Client: Which surface of the target does this nanobody cover? The target is an ABC transporter ATPase from Flavobacteriaceae, possibly just one domain of it.

Target sequence: MFTQYKELPNESRVWVYQADREFTQEEIEHVSAKALLFIENWTRHGDDLKGSFTIKYNQFLVLAVDEGFNNVSGCSIDASVRFVQELEKELQVDLMDKMNVSFKDGENINIVKLTDFQKFAKDKKITSETIVFNNMVATKADFETIWEVPASKSWHKRFLV

Starting nanobody: DVQLVESGGGLVQPGGSLRLSCAASGFTLSTYWTGWFRQAPGKEREFIGAITIIGGSTFYAVSVKGRFTISRDNSKNTLYLQMNSLRPEDTAVYYCAAFPTRPGSDFSIDYWGQGTLVTVSS

This is the structural model for those sequences.
């Protein structure tokens, strides 16, 4: 069952899916419609999950579940992975490649492969103050506080020179 | 001020039809995603369907697909829900909702109507 993202508890479980490109506005409508319908029918063993989604910077799809209402199962998670894979196919976009790394350059969000991110750090184009995105956050609280942070405050710091 | 005002609710027999209206004021309806939710007694609010901005496409929850139709009359700034083949389980308060046109940020419902009661009973 769908609920508004702002109404979810801070302990809600989240999954961040980073696209390898920015969505168009028509694609935002498509992704949003599909996410809403998926969440409305999302279950654990036939019982409703209470969830939501949000889209940040036209590029990050975030799925969320209030596990205080009903816990996810392996089957519930598998269903959400299939949903994301369906979006990848429909839009010809990668949402699941962990080697894609994003960072801010001014107002723009750049996406590069991890190897190029390392190069940029060596060349001091990426610094400890560069804003990066920790897509490994697992709770709504962490998504709202430590997802978008300076590289020095994320796993990205291991590449800084 | 933004307002959404639903009307057209009432008592209807199983298998019957009903048309709900949602008059919008304070904004242009076609610049928002707009749609319908319902809440049955003792249950959580359920998404029914919506109409998009780009392309003006409609989409529906599985529970109502093929029975309910959403349309928009931009000249009257009004959203409609045509409900056909009504069942007792369609008994609920029906809400009109608008989703702000903020590209790519928080996708939320910022405006709700007061609701209109639909009762499907013999």
């Amino acid at each position: 069952m769908f609920t508004q993202y702002k109404e979810l508890p801070n302990e809600s479980r989240v999954w961040v899916y980073q696209a390898d490109r920015e969505f168009t506005q028509e694609e935002i409508e498509h992704v949003s419609a599909k996410a809403l319908l998926f969440i409305e029918n999302w279950t654990r063993h036939g019982d409703d999950l209470k969830g939501s989604f949000t889209i940040k910077y036209n590029q990050f799809l975030v799925l969320a579940v209030d596990e205080g209402f009903n816990n996810v199962s392996g089957c519930s998670i598998d269903a959400s992975v299939r949903f994301v894979q369906e979006l990848e196919k429909e839009l010809q976009v990668d949402l699941m490649d962990k080697m894609n790394v994003s960072f801010k350059d001014g107002e723009n969000i750049n996406i590069v492969k991890l190897t190029d991110f390392q190069k940029f750090a060596k060349d001091k184009k990426i610094t400890s103050e560069t804003i990066v995105f920790n897509n490994m956050v697992a709770t709504k609280a962490d998504f709202e506080t430590i997802w978008e942070v300076p590289a020095s405050k994320s796993w990205h710091k291991r590449f800084l020179v | 001020d933004v307002q959404l005002v639903e009307s057209g609710g009432g008592l209807v027999q199983p298998g019957g039809s009903l048309r709900l209206s949602c008059a919008a004021s304070g904004f242009t309806l076609s610049t928002y995603w707009t749609g319908w939710f319902r809440q049955a007694p003792g249950k959580e609010r359920e998404f029914i369907g919506a109409i998009t901005i780009i392309g003006g496409s409609t989409f529906y929850a599985v529970s109502v697909k093929g029975r309910f139709t959403i349309s928009r009359d931009n000249s009257k700034n009004t959203l409609y829900l045509q409900m056909n083949s009504l069942r007792p389980e369609d008994t609920a308060v029906y809400y009109c909702a608008a989703f702000p046109t903020r590209p790519g940020s928080d996708f939320s419902i910022d405006y709700w109507g007061q609701g209109t009661l639909v009762t499907v009973s013999s």

Consultant: It covers one face of a helix, a neighbouring strand, nearby loops and the target's N-terminus. Every structure and binding effect discussed here is inferred by computation, and none is measured. Residues are numbered sequentially along each chain, with no antibody numbering scheme.

Client: What does W33M do in CDR1?

Consultant: It is predicted to strengthen binding, and this becomes the working design. Trp33 hydrogen-bonds to the target's Glu29 and lies against Glu29, Ser32 and Ala33. Methionine keeps only the packing with Glu29 and Ala33, but the binder's Ile53 now rests on Glu29, and its Phe59 on His30 and Lys34. Some framework contacts go, both attractive and repulsive. A slimmer side chain may let CDR2 settle against the helix.

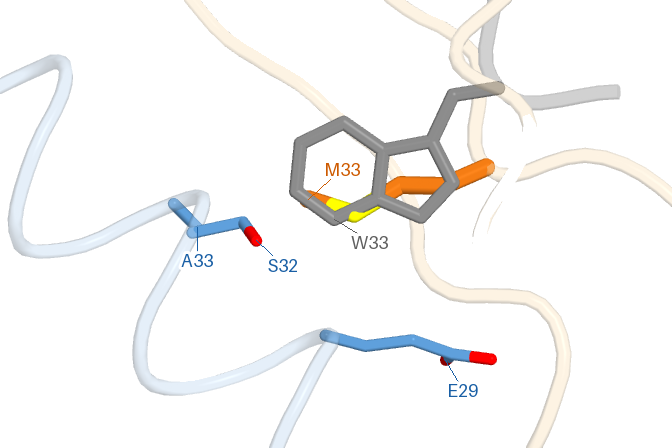
W33M beside target Glu29, Ser32 and Ala33, with the old side chain gray, the new one orange and target residues blue. These views use one predicted model apiece and draw its polar contacts as dashes; the text counts only contacts that most of the models share.

Client: And F107P, in CDR3?

Consultant: That design comes out far behind in the prediction. Phe107 touches the target's Ser32 and Phe53, spanning helix and strand, whereas proline reaches only the strand, at Phe53 and Thr54. The binder's Asp106 also stops packing against target Lys56, so rigid proline may fit this version of the loop poorly.

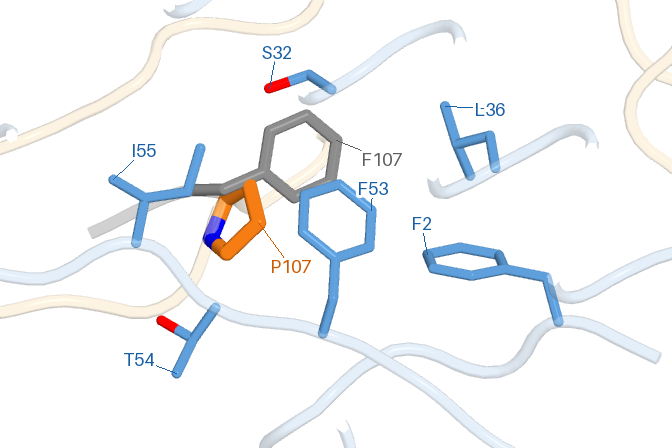
F107P with target Ser32, Leu36, Phe53 and Thr54.

Client: What if T101V accompanies F107P?

Consultant: The pair is predicted to bind much more weakly than the working design. Valine keeps threonine's backbone hydrogen bond to target Gln25 and its packing against Ile28 and Glu29, but has no hydroxyl for the side-chain bond to Gln25. Pro107 again trades Ser32 for Thr54. The binder's Asp106 gains a hydrogen bond to Thr54 while losing its packing with Lys56.

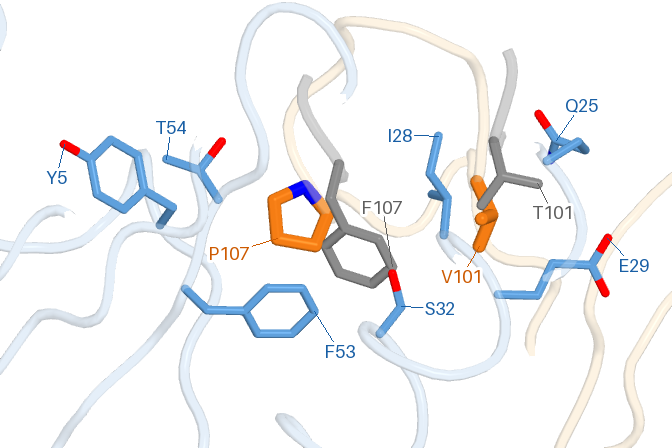
T101V and F107P among target Gln25, Ile28, Glu29 and Phe53.

Client: How about F107P with S108T?

Consultant: This underperforms badly in silico. Where Ser108 only brushes target Gln4, Thr108 lies against Lys6 and forms a backbone hydrogen bond with it. Pro107, however, just grazes Thr54. The binder's Asp106 loses both its packing and its salt bridge with Lys56, and its Met33 leaves target Ala33.

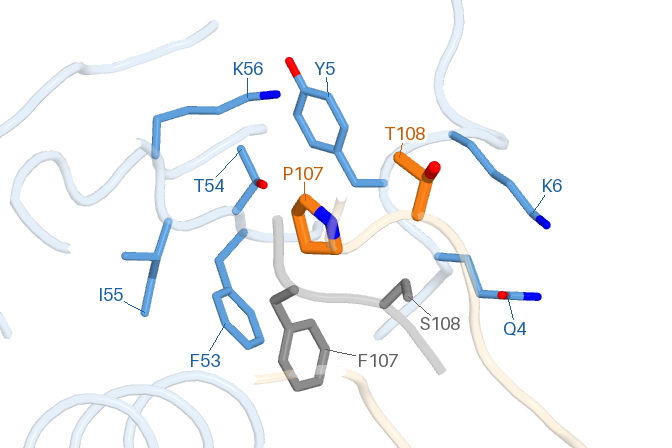
F107P and S108T near target Gln4, Lys6, Thr54 and Lys56.

Client: In CDR2, what comes of T52I with I54L?

Consultant: Together they are expected to hurt. Ile52 adds target Glu26 to threonine's contact with Glu29. Leu54 keeps Glu26 but loses isoleucine's packing against Gln25 and its backbone hydrogen bond to Glu29, and CDR3 loses contacts with target Ile28 and Leu36. The altered shapes may shift the loops, though neither substitution can be singled out.

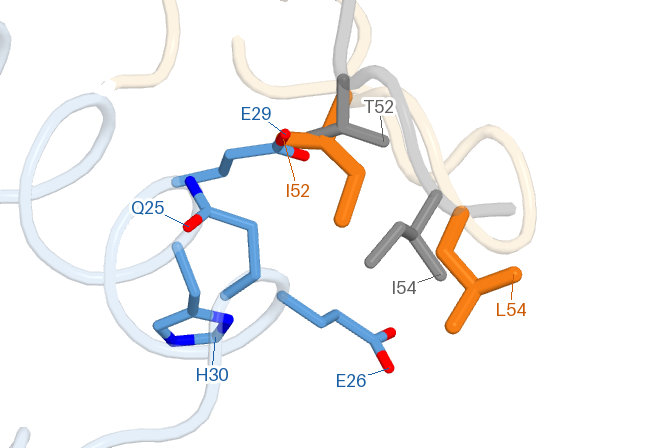
T52I and I54L beside target Gln25, Glu26 and Glu29.

Client: What about F59Q alone?

Consultant: It is predicted to weaken binding sharply. Phe59 lies across the target's His30, Ala33 and Lys34, while the glutamine design yields no reliable placement from which to read contacts. A flexible, polar amide is probably a poor replacement for a broad ring on that patch.

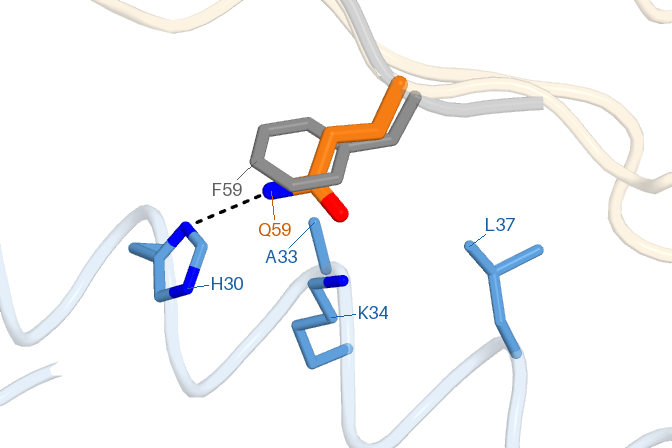
F59Q with target His30, Ala33, Lys34 and Leu37.

Client: How do T101V, P103L and F107P fare together?

Consultant: They come out about level in the prediction, so the working design still carries only W33M. Pro103 merely skims target Gln25 and Asn58, but leucine nestles against both and Thr24, with a backbone hydrogen bond to Gln25. Val101 again lacks the side-chain bond to Gln25, and Pro107 lies along Phe53, Thr54 and Ile55. Only P103L separates this from the T101V and F107P design, so leucine accounts for the recovery, perhaps by anchoring the loop.

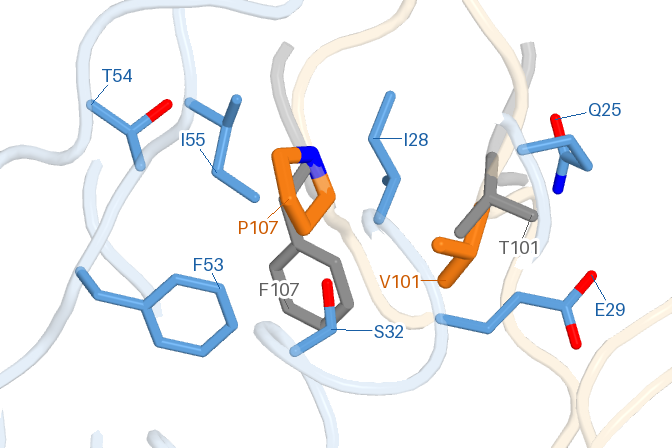
T101V and F107P with target Gln25, Glu29, Phe53 and Ile55.

Client: What does P103A do?

Consultant: Predicted binding is essentially unchanged, and alanine is not kept. Like proline, it hardly reaches target Gln25 and Asn58. This suggests that removing the proline ring achieves little unless the replacement is long enough to make contact.

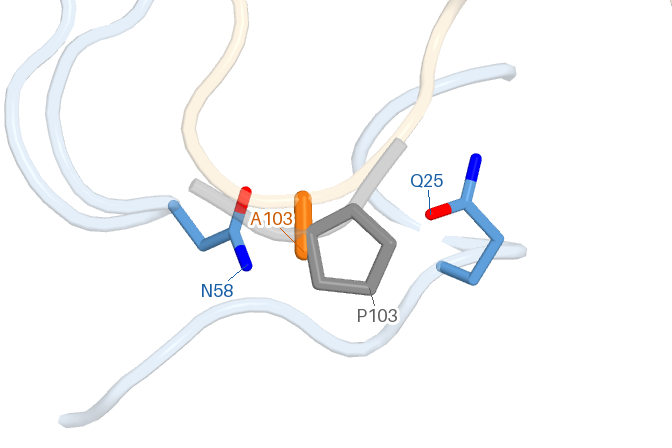
P103A near target Gln25 and Asn58.

Client: And S57R, T101V and P103L?

Consultant: This design is predicted to bind more tightly, and all three join the working design. Ser57 has no lasting contact, whereas the longer arginine hydrogen-bonds to target His30. Leu103 again engages Thr24, Gln25 and Asn58, and Val101 keeps threonine's contacts except the side-chain bond to Gln25. The binder's Phe107 also picks up target Leu36. The added reach at 57 and 103 plausibly helps, but the shares cannot be separated.

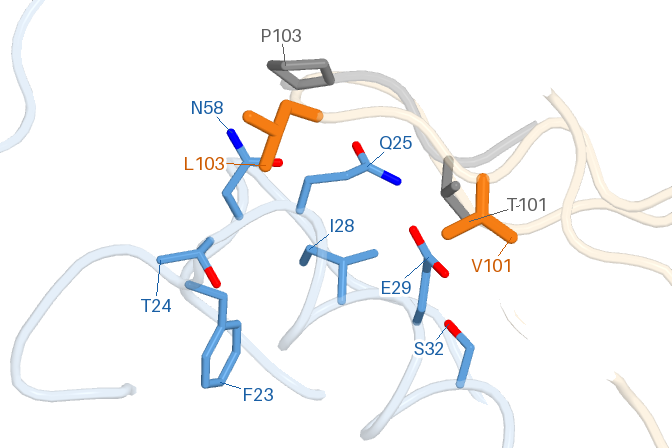
T101V and P103L among target Thr24, Gln25, Ile28 and Asn58.

Client: What happens with T52H, V101H and I109Q?

Consultant: They fall far behind in the prediction, with no trustworthy bound arrangement. In the working design, Thr52 and Val101 both sit against target Glu29, and Ile109 against Phe2. Histidines might crowd the helix, and glutamine might suit Phe2 less well, but the cause is unresolved.

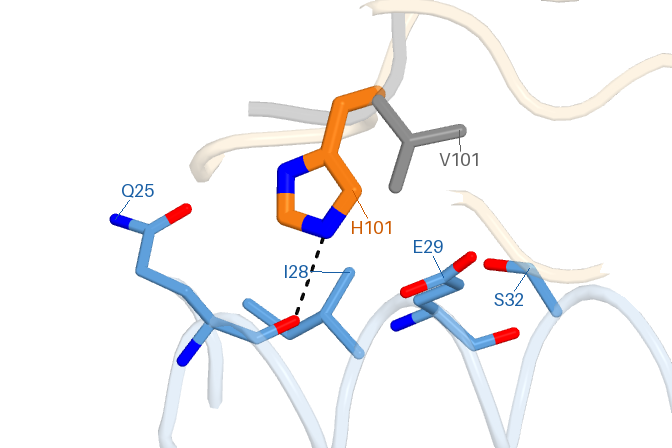
V101H beside target Gln25, Ile28, Glu29 and Ser32.

Client: What about F59V, G104Q and D106A?

Consultant: They are expected to hurt considerably. Of the ring's target partners, Val59 retains only Ala33, and the binder's Arg57 loses its bond to His30. Gln104 lacks glycine's backbone hydrogen bond to target Asn58, and uncharged Ala106 cannot form the salt bridge with Lys56. Any of these losses could matter.

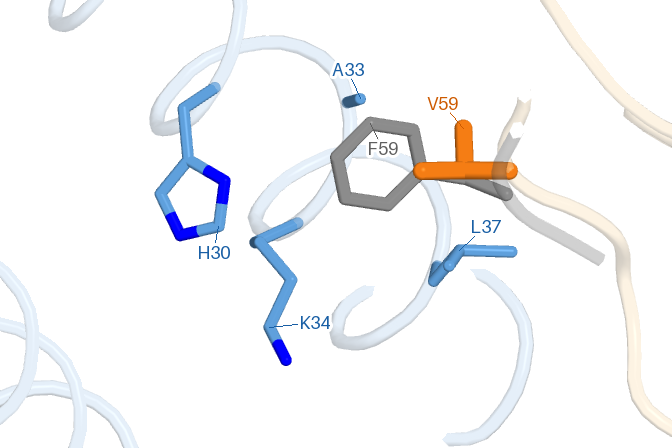
F59V facing target His30, Ala33 and Lys34.

Client: And F59D with L103V?

Consultant: That design is predicted to bind far more weakly. Asp59 keeps target Ala33 and forms a salt bridge with Lys34, but the ring's packing against His30 and Lys34 goes, as does the bond from binder Arg57 to His30. The shorter Val103 holds Gln25 and Asn58 but misses Thr24. The new charge pair apparently cannot repay those losses.

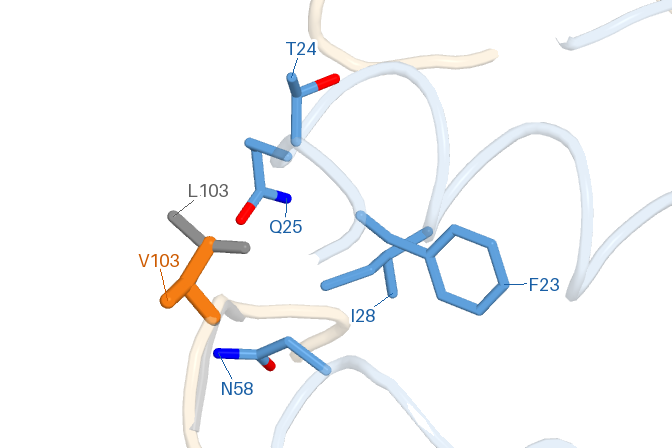
L103V near target Thr24, Gln25 and Asn58.

Client: What does F107P do in the present working design?

Consultant: It performs about equally in silico and is not adopted. Phe107 here touches target Phe2, Ser32, Leu36 and Phe53, while proline follows the strand along Phe53, Thr54 and Ile55. The binder's Met33 picks up Ser32, and its Asp106 stays against Lys56. This fits the idea that Leu103 helps the loop tolerate proline.

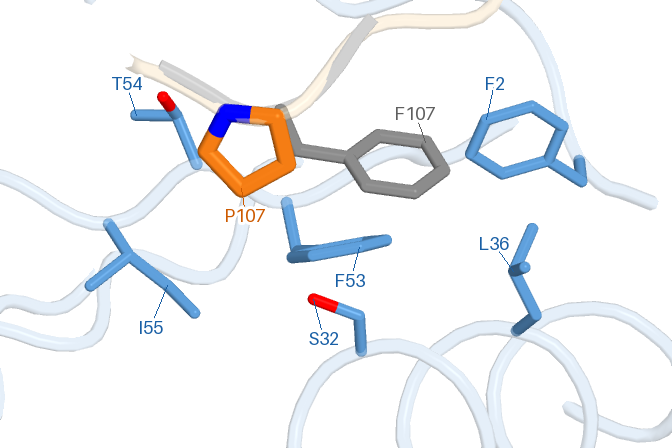
F107P among target Phe2, Leu36, Phe53 and Ile55.

Client: How does F59R with S105D fare?

Consultant: The pair is predicted to weaken binding. Arg59 keeps target Ala33 but loses His30 and Lys34, and the binder's Arg57 no longer bonds to His30. Asp105, like serine, only grazes target Ile55. The contacts point toward position 59, although the aspartate may contribute.

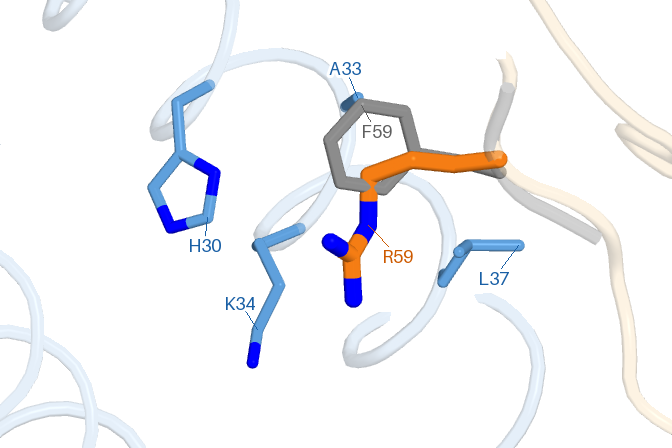
F59R beside target His30, Ala33 and Lys34.

Client: What about P100N with F107P?

Consultant: This comes out ahead in the prediction and becomes the working design. Pro107 keeps target Phe53 and exchanges the ring's other partners for Ile55. The binder's Met33 and Phe37 take up Ser32 and Phe2 respectively, while its Val101 leaves Ile28 and its Ile109 leaves Phe2. Since F107P alone is neutral here, P100N appears to make the difference. Neither residue at 100 holds a stable contact, so the contacts do not explain why, though a freer backbone is one possibility.

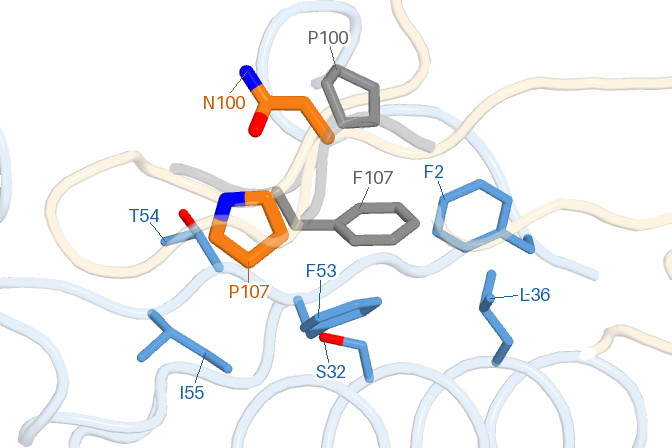
P100N and F107P with target Phe2, Ser32, Phe53 and Ile55.

Client: And F99L?

Consultant: It is expected to make little difference, so Phe99 stays. The ring rests on target Leu36, which leucine scarcely reaches, and the binder's Phe37 loses target Phe2. Those contacts seem to contribute little.

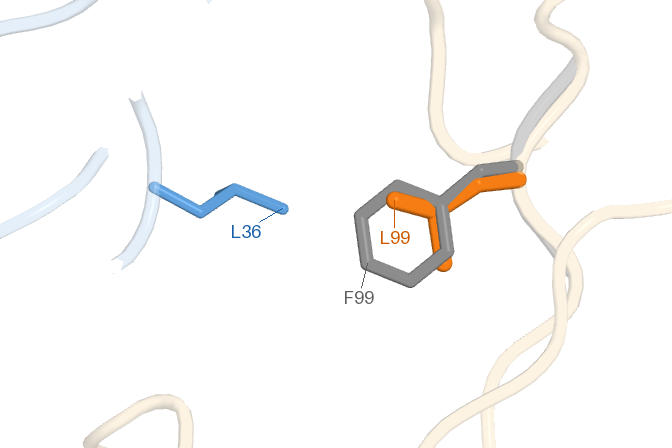
F99L next to target Leu36.

Client: What comes of I54T with L103P?

Consultant: The design underperforms in silico. Thr54 keeps target Glu26 and the backbone bond to Glu29, and adds a side-chain hydrogen bond to Glu29, but gives up Gln25. Pro103 touches Gln25 and Ile28, losing leucine's contacts with Thr24 and Asn58 and its backbone bond to Gln25. That agrees with leucine's earlier value, though I54T may share the cost.

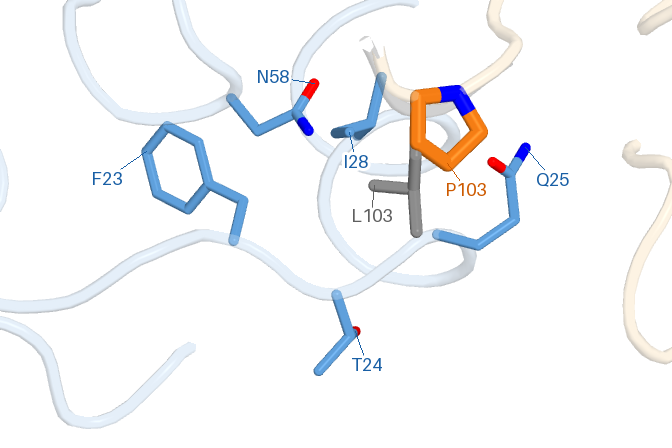
L103P among target Thr24, Gln25, Ile28 and Asn58.

Client: Which design is best overall?

Consultant: The one carrying W33M, S57R, P100N, T101V, P103L and F107P. It is predicted to bind far more tightly than the starting nanobody, and its interface is modelled with confidence.

Its sequence is: DVQLVESGGGLVQPGGSLRLSCAASGFTLSTYMTGWFRQAPGKEREFIGAITIIGGRTFYAVSVKGRFTISRDNSKNTLYLQMNSLRPEDTAVYYCAAFNVRLGSDPSIDYWGQGTLVTVSS

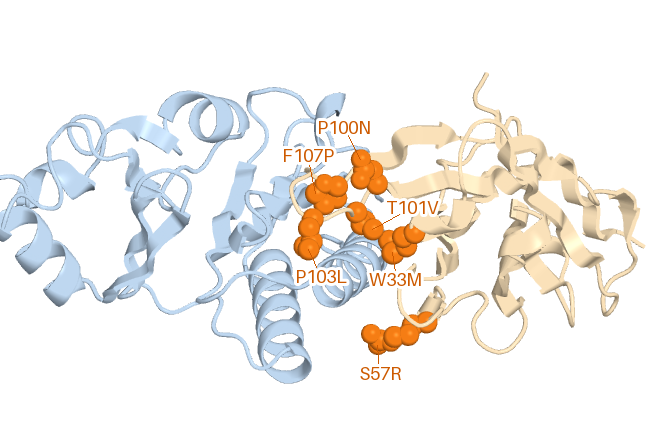
The whole final complex, with the target pale blue, the binder pale orange and side chains that differ from the start as orange spheres.

Client: So what does this target want from a binder?

Consultant: Along the target's helix, the predictions favor methionine over tryptophan at binder position 33, and a phenylalanine at 59 to cover His30, Ala33 and Lys34. The best design also has Arg57 reaching His30, compact side chains at 52 and 101 against Glu29, and backbone hydrogen bonds to Glu29 from Ile53 and Ile54.

In CDR3, they favor leucine at 103, a hydrophobic side chain long enough to engage target Thr24, Gln25 and Asn58. The binder's Gly104 bonds to Asn58, its acidic Asp106 pairs with Lys56, and its Ile109 holds Gln4, although none of these is varied alone. Proline at 107 suits the target's strand when Leu103 is present, and comes out ahead only with Asn100 as well.

The predictions argue against replacing Phe59 with a small, polar or charged residue, and against introducing Pro107 while 103 is still proline. Less certainly, they disfavor bulkier residues at 52 and 101. They also caution against giving up existing packing for a new hydrogen bond or salt bridge, since several designs that make that trade come out behind.